# Nanobody substitutions against a rainbow trout CABIT domain-containing protein

Target, a CABIT domain-containing protein from Oncorhynchus mykiss: MTEVKRFLSLDLSLDYPGLFRIVDDKRPYTSIQEIVDSVRISPECLGQPEFYCPEKLQLPEGTIQAEESFRLTAIRTEHGDSHVDCEVTRKDSKHIFTVKLSHTGEFYECADDQFYTLGELVEWKMRKGRKRTVTWLC

Starting nanobody: EVQLQESGGGLVQAGGSLRLSCAASGSTFSTERFGWYRQAPGKQREVVAVILSDGTAVYVDSVKGRFTISRDNAKNTVYLQMNSLKPEDTAVYYCNVGPIPARPKSEWGKGTLVTVSS

Predicted starting complex, target first:
Amino acid sequence: MTEVKRFLSLDLSLDYPGLFRIVDDKRPYTSIQEIVDSVRISPECLGQPEFYCPEKLQLPEGTIQAEESFRLTAIRTEHGDSHVDCEVTRKDSKHIFTVKLSHTGEFYECADDQFYTLGELVEWKMRKGRKRTVTWLC
Amino acid sequence: EVQLQESGGGLVQAGGSLRLSCAASGSTFSTERFGWYRQAPGKQREVVAVILSDGTAVYVDSVKGRFTISRDNAKNTVYLQMNSLKPEDTAVYYCNVGPIPARPKSEWGKGTLVTVSS
């Protein structure tokens, strides 16, 4: 069941002179599929939330360490199995790990502690990432 | 890798002024976005001001009219001019280089303490 809560709709110009912070989503995700359903997968890394596991994730290509952040870059389907490419940035290199969508576990969205202008939110975080709940400061 | 060094903090009486500086190295300074954040004891870090690469500055309401963020691309330095200081401005002030599409990770300075006495 989808619950929709709408009380006010505002039209703001992109040069609105306020600052916004993305509200942290602290609830766990229980599978890679659930994460995939929550994001727009894009090769650009700025607009998507990153995710982490409290425990390490052992994969054929290697290990995503506990608390190490990753982002989703591509979905592929082979022989009826769907997989996602998870990108981890380590120092100055990027590593790609392939994970089944059905992979279960405990996953969290990484917090974003930056404040953005409305133009930055729209262009960088929403158009190239996902819809966000924000806190307004102005 | 961008490295940030804040300076200019100290003790000042209410109504006084301070100018904070943030020297940046290891990046193309003119394309970066910068901000000043502050953290009072026992509180979460909060934004004070942001300055975009084109010089556009945005402030939180509590500092508008008193603080000015600026940048000097020739000196690779960001400033925060703080006037009419109040005891509630007491905090550790952090310089931040924020994420942009070309460099998606932010970096933080180590902070400089500003204490405003009544």

In the starting model, the nanobody covered target loop residues Q114, F115 and T117, helix residues E120 and W124, and strand residue L19. Its CDR3 also reached target C45 and L46. Numbering is sequential along each chain and follows no antibody scheme. None of these binders was made or assayed; all structures and outcomes were computed.

## Trial 1: V50G, N96R, P99I, P104R

Predicted binding by this variant fell far behind that of the starting design, and no reliable pose emerged. Binder V50 had rested on target L19, P99 on L46 and Q114, and P104 on C45, while N96 grazed Q114. Lost packing, crowding by arginine or an altered CDR3 shape could each have contributed.

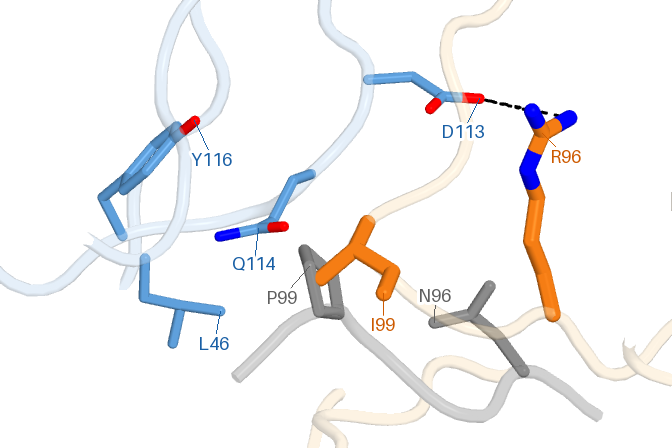
Binder P99I and N96R, with old side chains gray, new ones orange, and target L46, D113, Q114 and Y116 blue. Throughout, dashed lines are the polar contacts of just the one model drawn; the description keeps to bonds found in a majority of the models.

## Trial 2: R33L, L52E, I100F, P101V

This combination was predicted to bind much more loosely than the running best and could not be placed with confidence. Leucine could not reproduce the salt bridge from binder R33 to target E120, or its hydrogen bond to the F115 backbone. The other substitutions changed residues lying against target T117, W124 and L46, so no single cause was isolated.

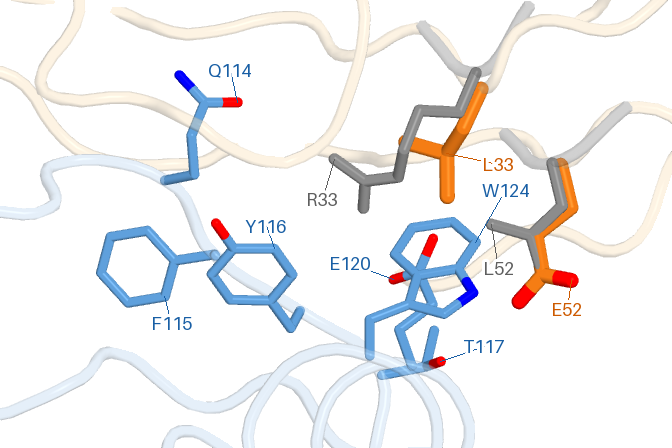
R33L and L52E, overlaid on the earlier pose, with target F115, T117, E120 and W124.

## Trial 3: I100G

The I100G mutant looked neutral in the predictions and was not kept. Isoleucine had leaned on target W124, whereas glycine only brushed C45 and L46. Binder P99 lost target L46, but binder P104 and K105 gained contacts with target R71 and E50, possibly offsetting the losses.

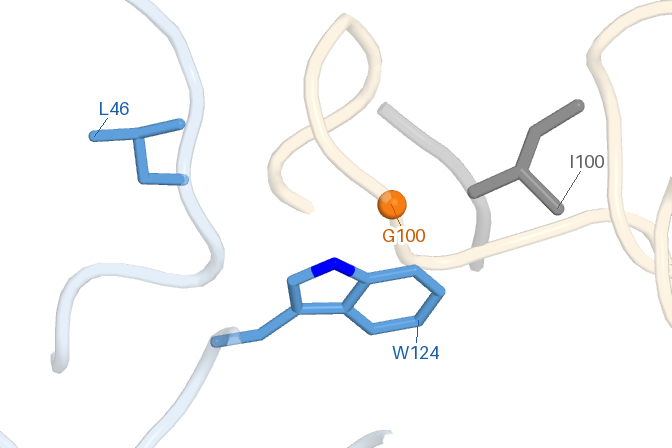
I100G with target L46 and W124.

## Trial 4: T56R

The binder bearing T56R was predicted to engage the target about as tightly as the running best, which stayed unchanged. The CDR2 threonine had no steady partner. Arginine formed a salt bridge with target D15, and binder D61 gained a backbone hydrogen bond with target C138. The cost of desolvating the charges may have cancelled their attraction.

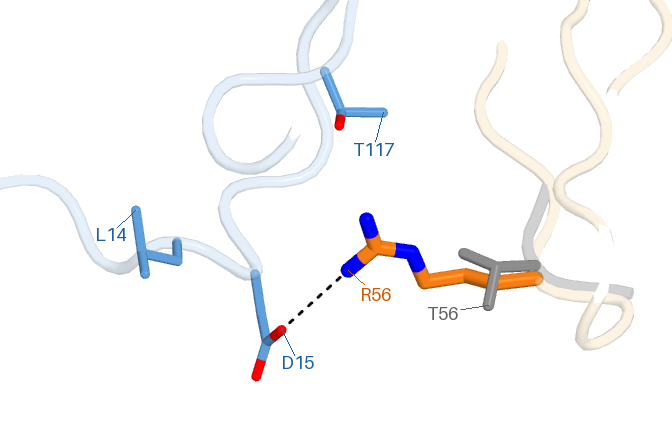
T56R with target L14, D15 and T117.

## Trial 5: G98R

For this binder, G98R severely hindered predicted binding. The CDR3 glycine had lightly touched target Q114, and arginine left no dependable pose. The position may have lacked room for a side chain or needed a backbone shape that favors glycine.

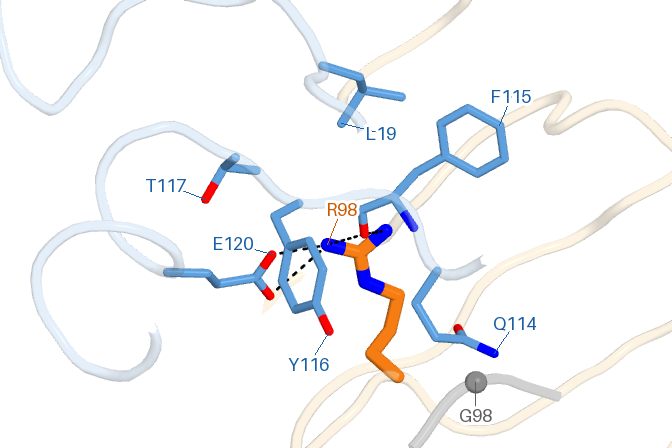
G98R with target Q114, F115, Y116 and E120.

## Trial 6: R33M, V50I, I100G, P104W

Predicted binding by this variant surpassed that of the running best, and all four substitutions were carried forward. The pose shifted. Where binder P104 had met target C45, tryptophan lay against Q48, E50 and R71 and formed a backbone-to-backbone hydrogen bond with G47. Binder I50, slightly larger than valine, kept target L19 and added F115, while binder V47 and V58 reached target L137.

Binder M33 made only glancing contacts, giving up arginine's bonds to target E120 and F115, and binder G100 lost target W124. Broader packing probably outweighed these losses, although this trial could not apportion the gain.

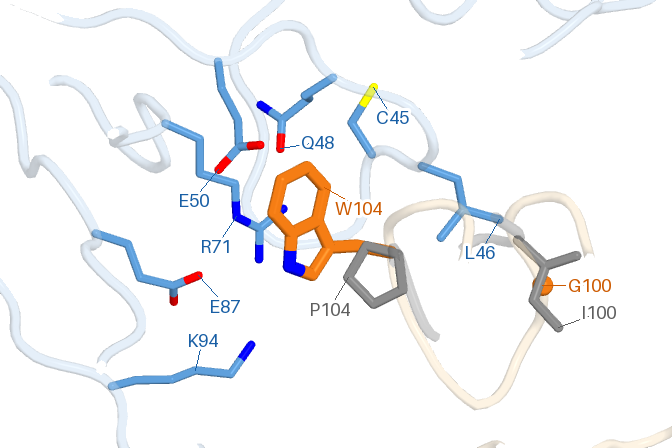
P104W and I100G with target L46, Q48, E50 and R71.

## Trial 7: W104K

W104K gave a binder expected to be looser than the running best. Lysine kept the backbone bond to target G47 and lay against L46 and R71, but lost Q48 and E50. A flexible, positive chain beside target R71 was probably a poor replacement for the broad indole ring.

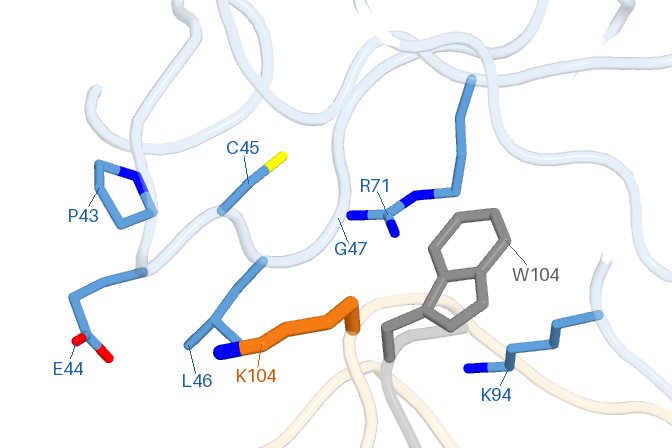
W104K with target L46, G47 and R71.

## Trial 8: S106G

The S106G mutant looked like a large step backward in the predictions. Serine had sat against target Q114, and glycine yielded no trustworthy complex. Removing the side chain may have both erased that contact and made CDR3 too flexible.

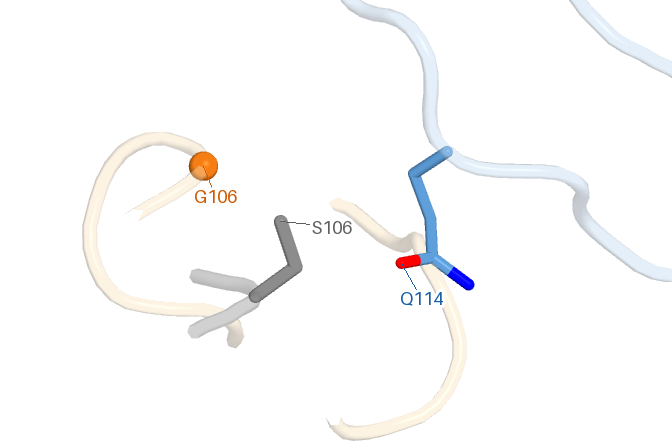
S106G, overlaid on the earlier pose, with target Q114.

## Trial 9: E32D, M33R, I50V, W104P

The binder bearing these substitutions was predicted to engage the target less tightly than the running best. In a shifted pose, binder R33 regained its bonds to target E120 and F115. However, binder V50 lost target F115, and P104 kept only R71 among tryptophan's partners. Position 32 had no steady contact before or after. The restored polar bonds apparently did not compensate for the lost packing.

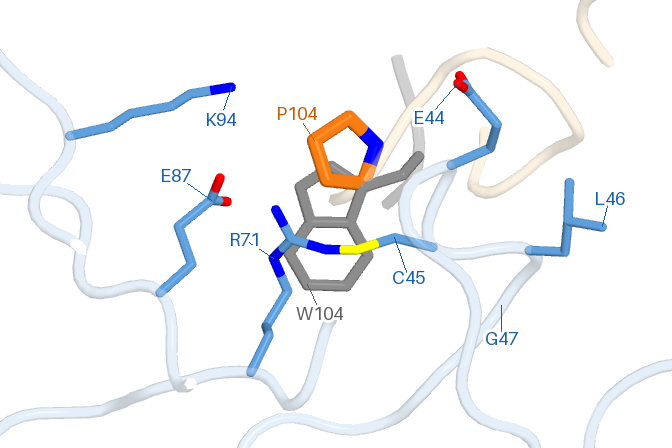
W104P with target C45, L46, G47 and R71.

## Trial 10: V97L, P99S, G100I, S106Y

Together, these CDR3 substitutions greatly impaired modelled binding and left the pose uncertain. Binder P99 had nestled against target G47, Y116 and W124, and S106 against Q114, while V97 and G100 made only faint contacts. Polar serine may have suited the aromatic patch poorly, and tyrosine may have crowded target Q114.

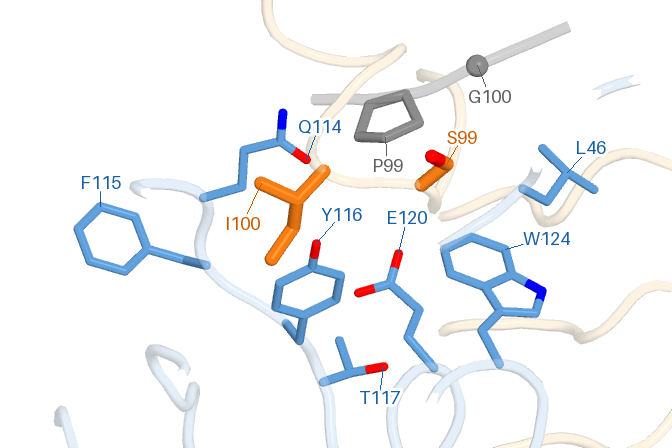
P99S and G100I with target L46, Y116 and W124.

## Trial 11: G98E

Computed binding by the G98E variant trailed that of the running best by a wide margin. Glycine had skimmed target Q114, and glutamate gave no reliable pose. Since arginine had also fared badly here, size or backbone geometry seemed a likelier cause than the sign of the charge.

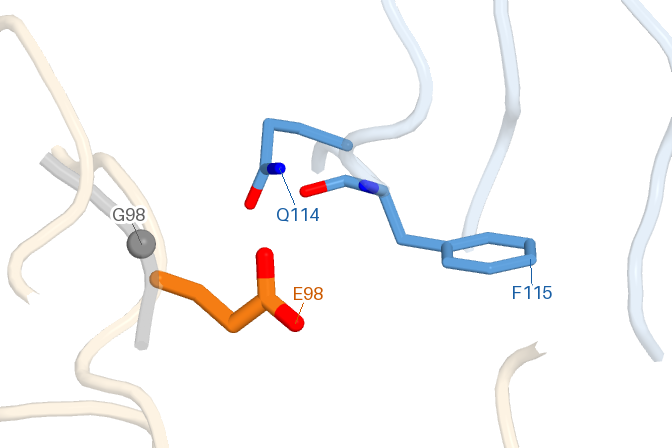
G98E with target Q114 and F115.

## Trial 12: V58W, Y59R, V97I, S106M

This variant was predicted to bind far more loosely than the running best, with no well-defined complex. Binder V58 had fitted against target L19, L137 and C138, and S106 against Q114; Y59 and V97 made marginal contacts. Added bulk at 58 or 106 may have obstructed the fit, but neither was tried alone.

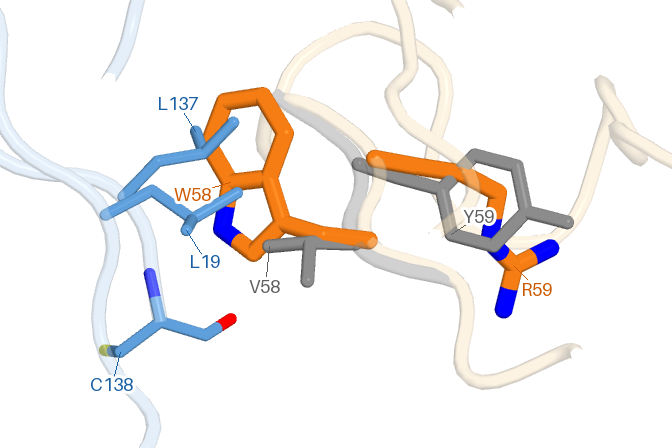
V58W and Y59R, overlaid on the earlier pose, with target L19, L137 and C138.

## Trial 13: L52N, N96R, G100Y, S106G

In the predictions, this mutant was a major setback and could not be positioned reliably. Binder N96 had hydrogen-bonded to target Q114, while L52 and G100 had grazed target L19 and L46. S106G alone had already caused a large decline, so the effects of the others remained unknown.

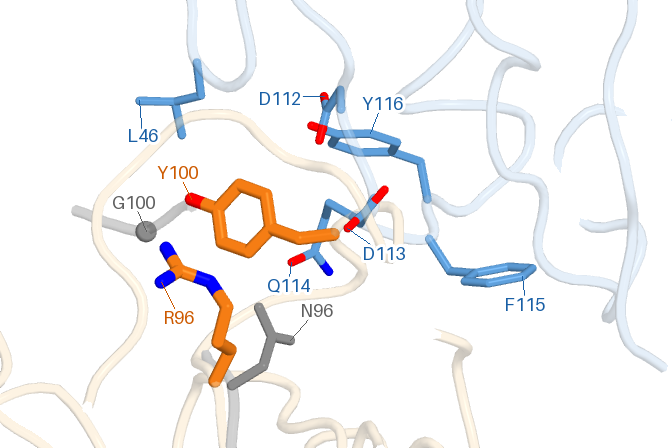
G100Y and N96R, overlaid on the earlier pose, with target L46, D113 and Q114.

## Trial 14: V58P, N96L, R103H, K105R

The binder bearing this set was expected to engage the target much less tightly than the running best, and its pose was unresolved. Leucine could not supply asparagine's side-chain hydrogen bonding near target Q114, and proline may have distorted the binder strand facing target L19 and L137. Binder R103 had only brushed target L46, and K105R preserved the charge that had paired with target E50.

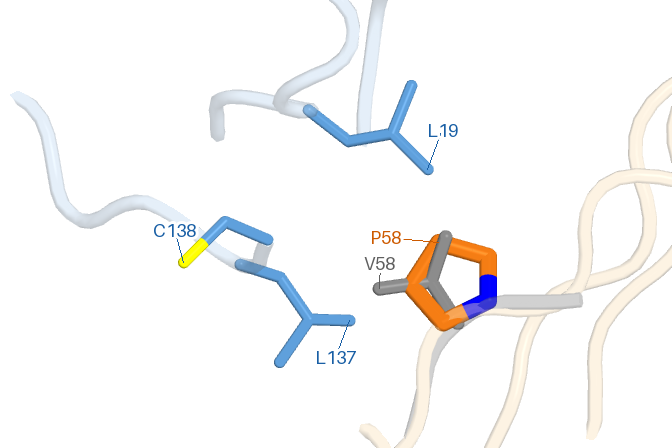
V58P, overlaid on the earlier pose, with target L19, L137 and C138.

## Trial 15: I50A, G98A, P99S, S106P

These substitutions strongly hindered predicted binding, leaving no credible pose. I50A trimmed the side chain covering target L19 and F115, and P99S removed the ring against target Y116 and W124. G98A and S106P may also have strained CDR3 beside target Q114, but the effects could not be separated.

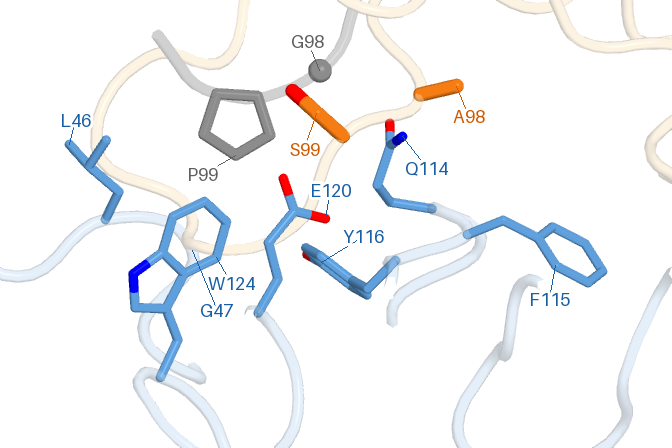
P99S and G98A, overlaid on the earlier pose, with target Q114, Y116 and W124.

## Trial 16: W104R

Predicted binding by the W104R variant fell far short of that of the running best. Tryptophan had spanned target Q48, E50 and R71, whereas arginine gave no dependable complex. As with lysine, lost ring packing and repulsion by target R71 were plausible, though the contacts did not explain why arginine fared worse.

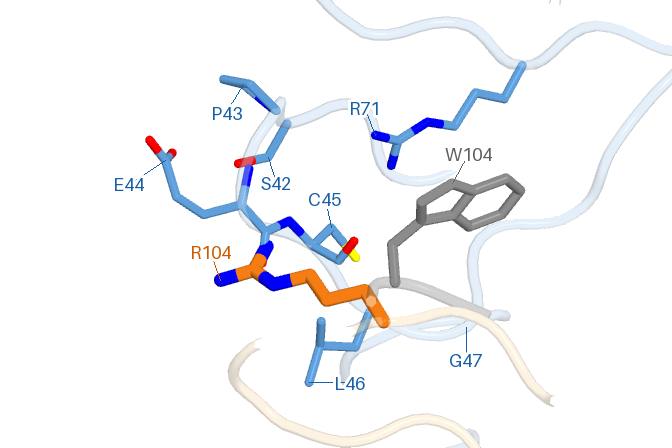
W104R, overlaid on the earlier pose, with target L46, G47 and R71.

## Trial 17: E32Y, M33S, D54N, W104R

This combination was modelled as a much looser binder than the running best, with no settled pose. Binder E32 and D54 had lacked steady contacts, and M33 had touched the target only lightly. W104R, which removed the ring from target Q48, E50 and R71, was probably sufficient, given its effect alone.

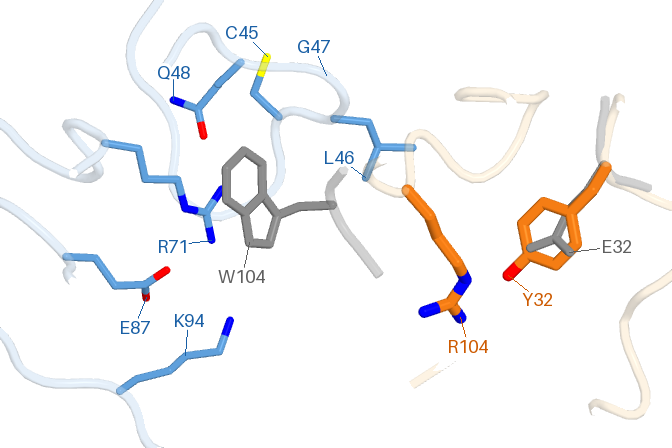
W104R and E32Y, overlaid on the earlier pose, with target G47, Q48 and R71.

## Trial 18: S106A

The S106A mutant looked like an improvement in predicted binding and became the running best. Alanine rested on target Q114 just as serine had, so the contacts did not explain the gain. A methyl group may have preserved the packing that glycine lacked while avoiding the cost of burying a hydroxyl.

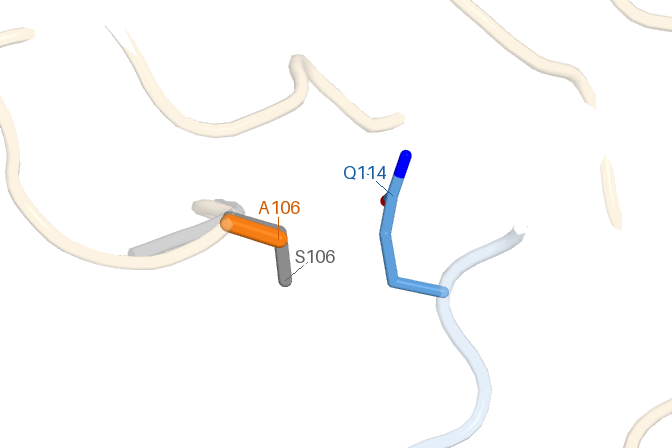
S106A with target Q114.

## Final design: R33M, V50I, I100G, P104W, S106A

The best design came from trial 18. It was predicted to bind far better than the starting nanobody, with moderate confidence in the modelled interface.

Final sequence: EVQLQESGGGLVQAGGSLRLSCAASGSTFSTEMFGWYRQAPGKQREVVAIILSDGTAVYVDSVKGRFTISRDNAKNTVYLQMNSLKPEDTAVYYCNVGPGPARWKAEWGKGTLVTVSS

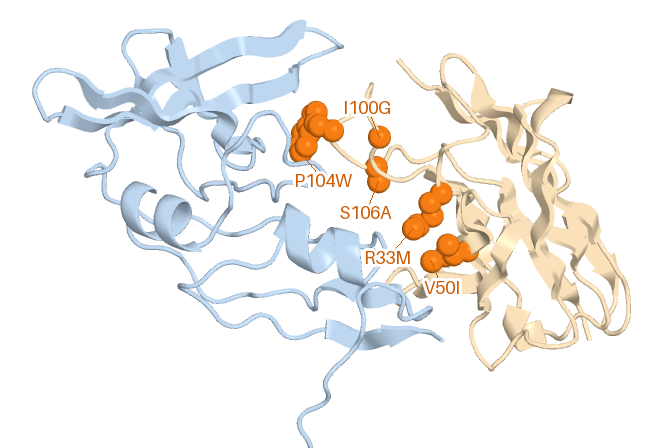
The final complex, with the target pale blue, the binder pale orange and side chains differing from the start as orange spheres.

## What this target wants from a binder

The predictions favored tryptophan at binder position 104, with its ring against target Q48, E50 and R71 and its backbone bonded to G47. They also favored hydrophobic coverage of target L19, F115 and L137 by binder Y37, V47, I50, L52 and V58, with binder P99 against target L46, Y116 and W124. Support for those positions came from contacts and combined substitutions only.

Around target Q114, the favored binder residues were compact: glycine at 98, alanine at 106 and a hydrogen-bonding asparagine at 96. Binder R45 and K105 formed salt bridges with target D113 and E50, but charge pairing did not guarantee a benefit. The bridge to target D15 brought no predicted gain, and the best design did without the one to E120.

The predictions argued against large, charged side chains at 98, lysine or arginine at 104, and glycine at 106. Combinations that replaced binder N96, P99 or V58, cut position 50 down to alanine or glycine, or put a bulky residue or proline at 106 were also disfavored.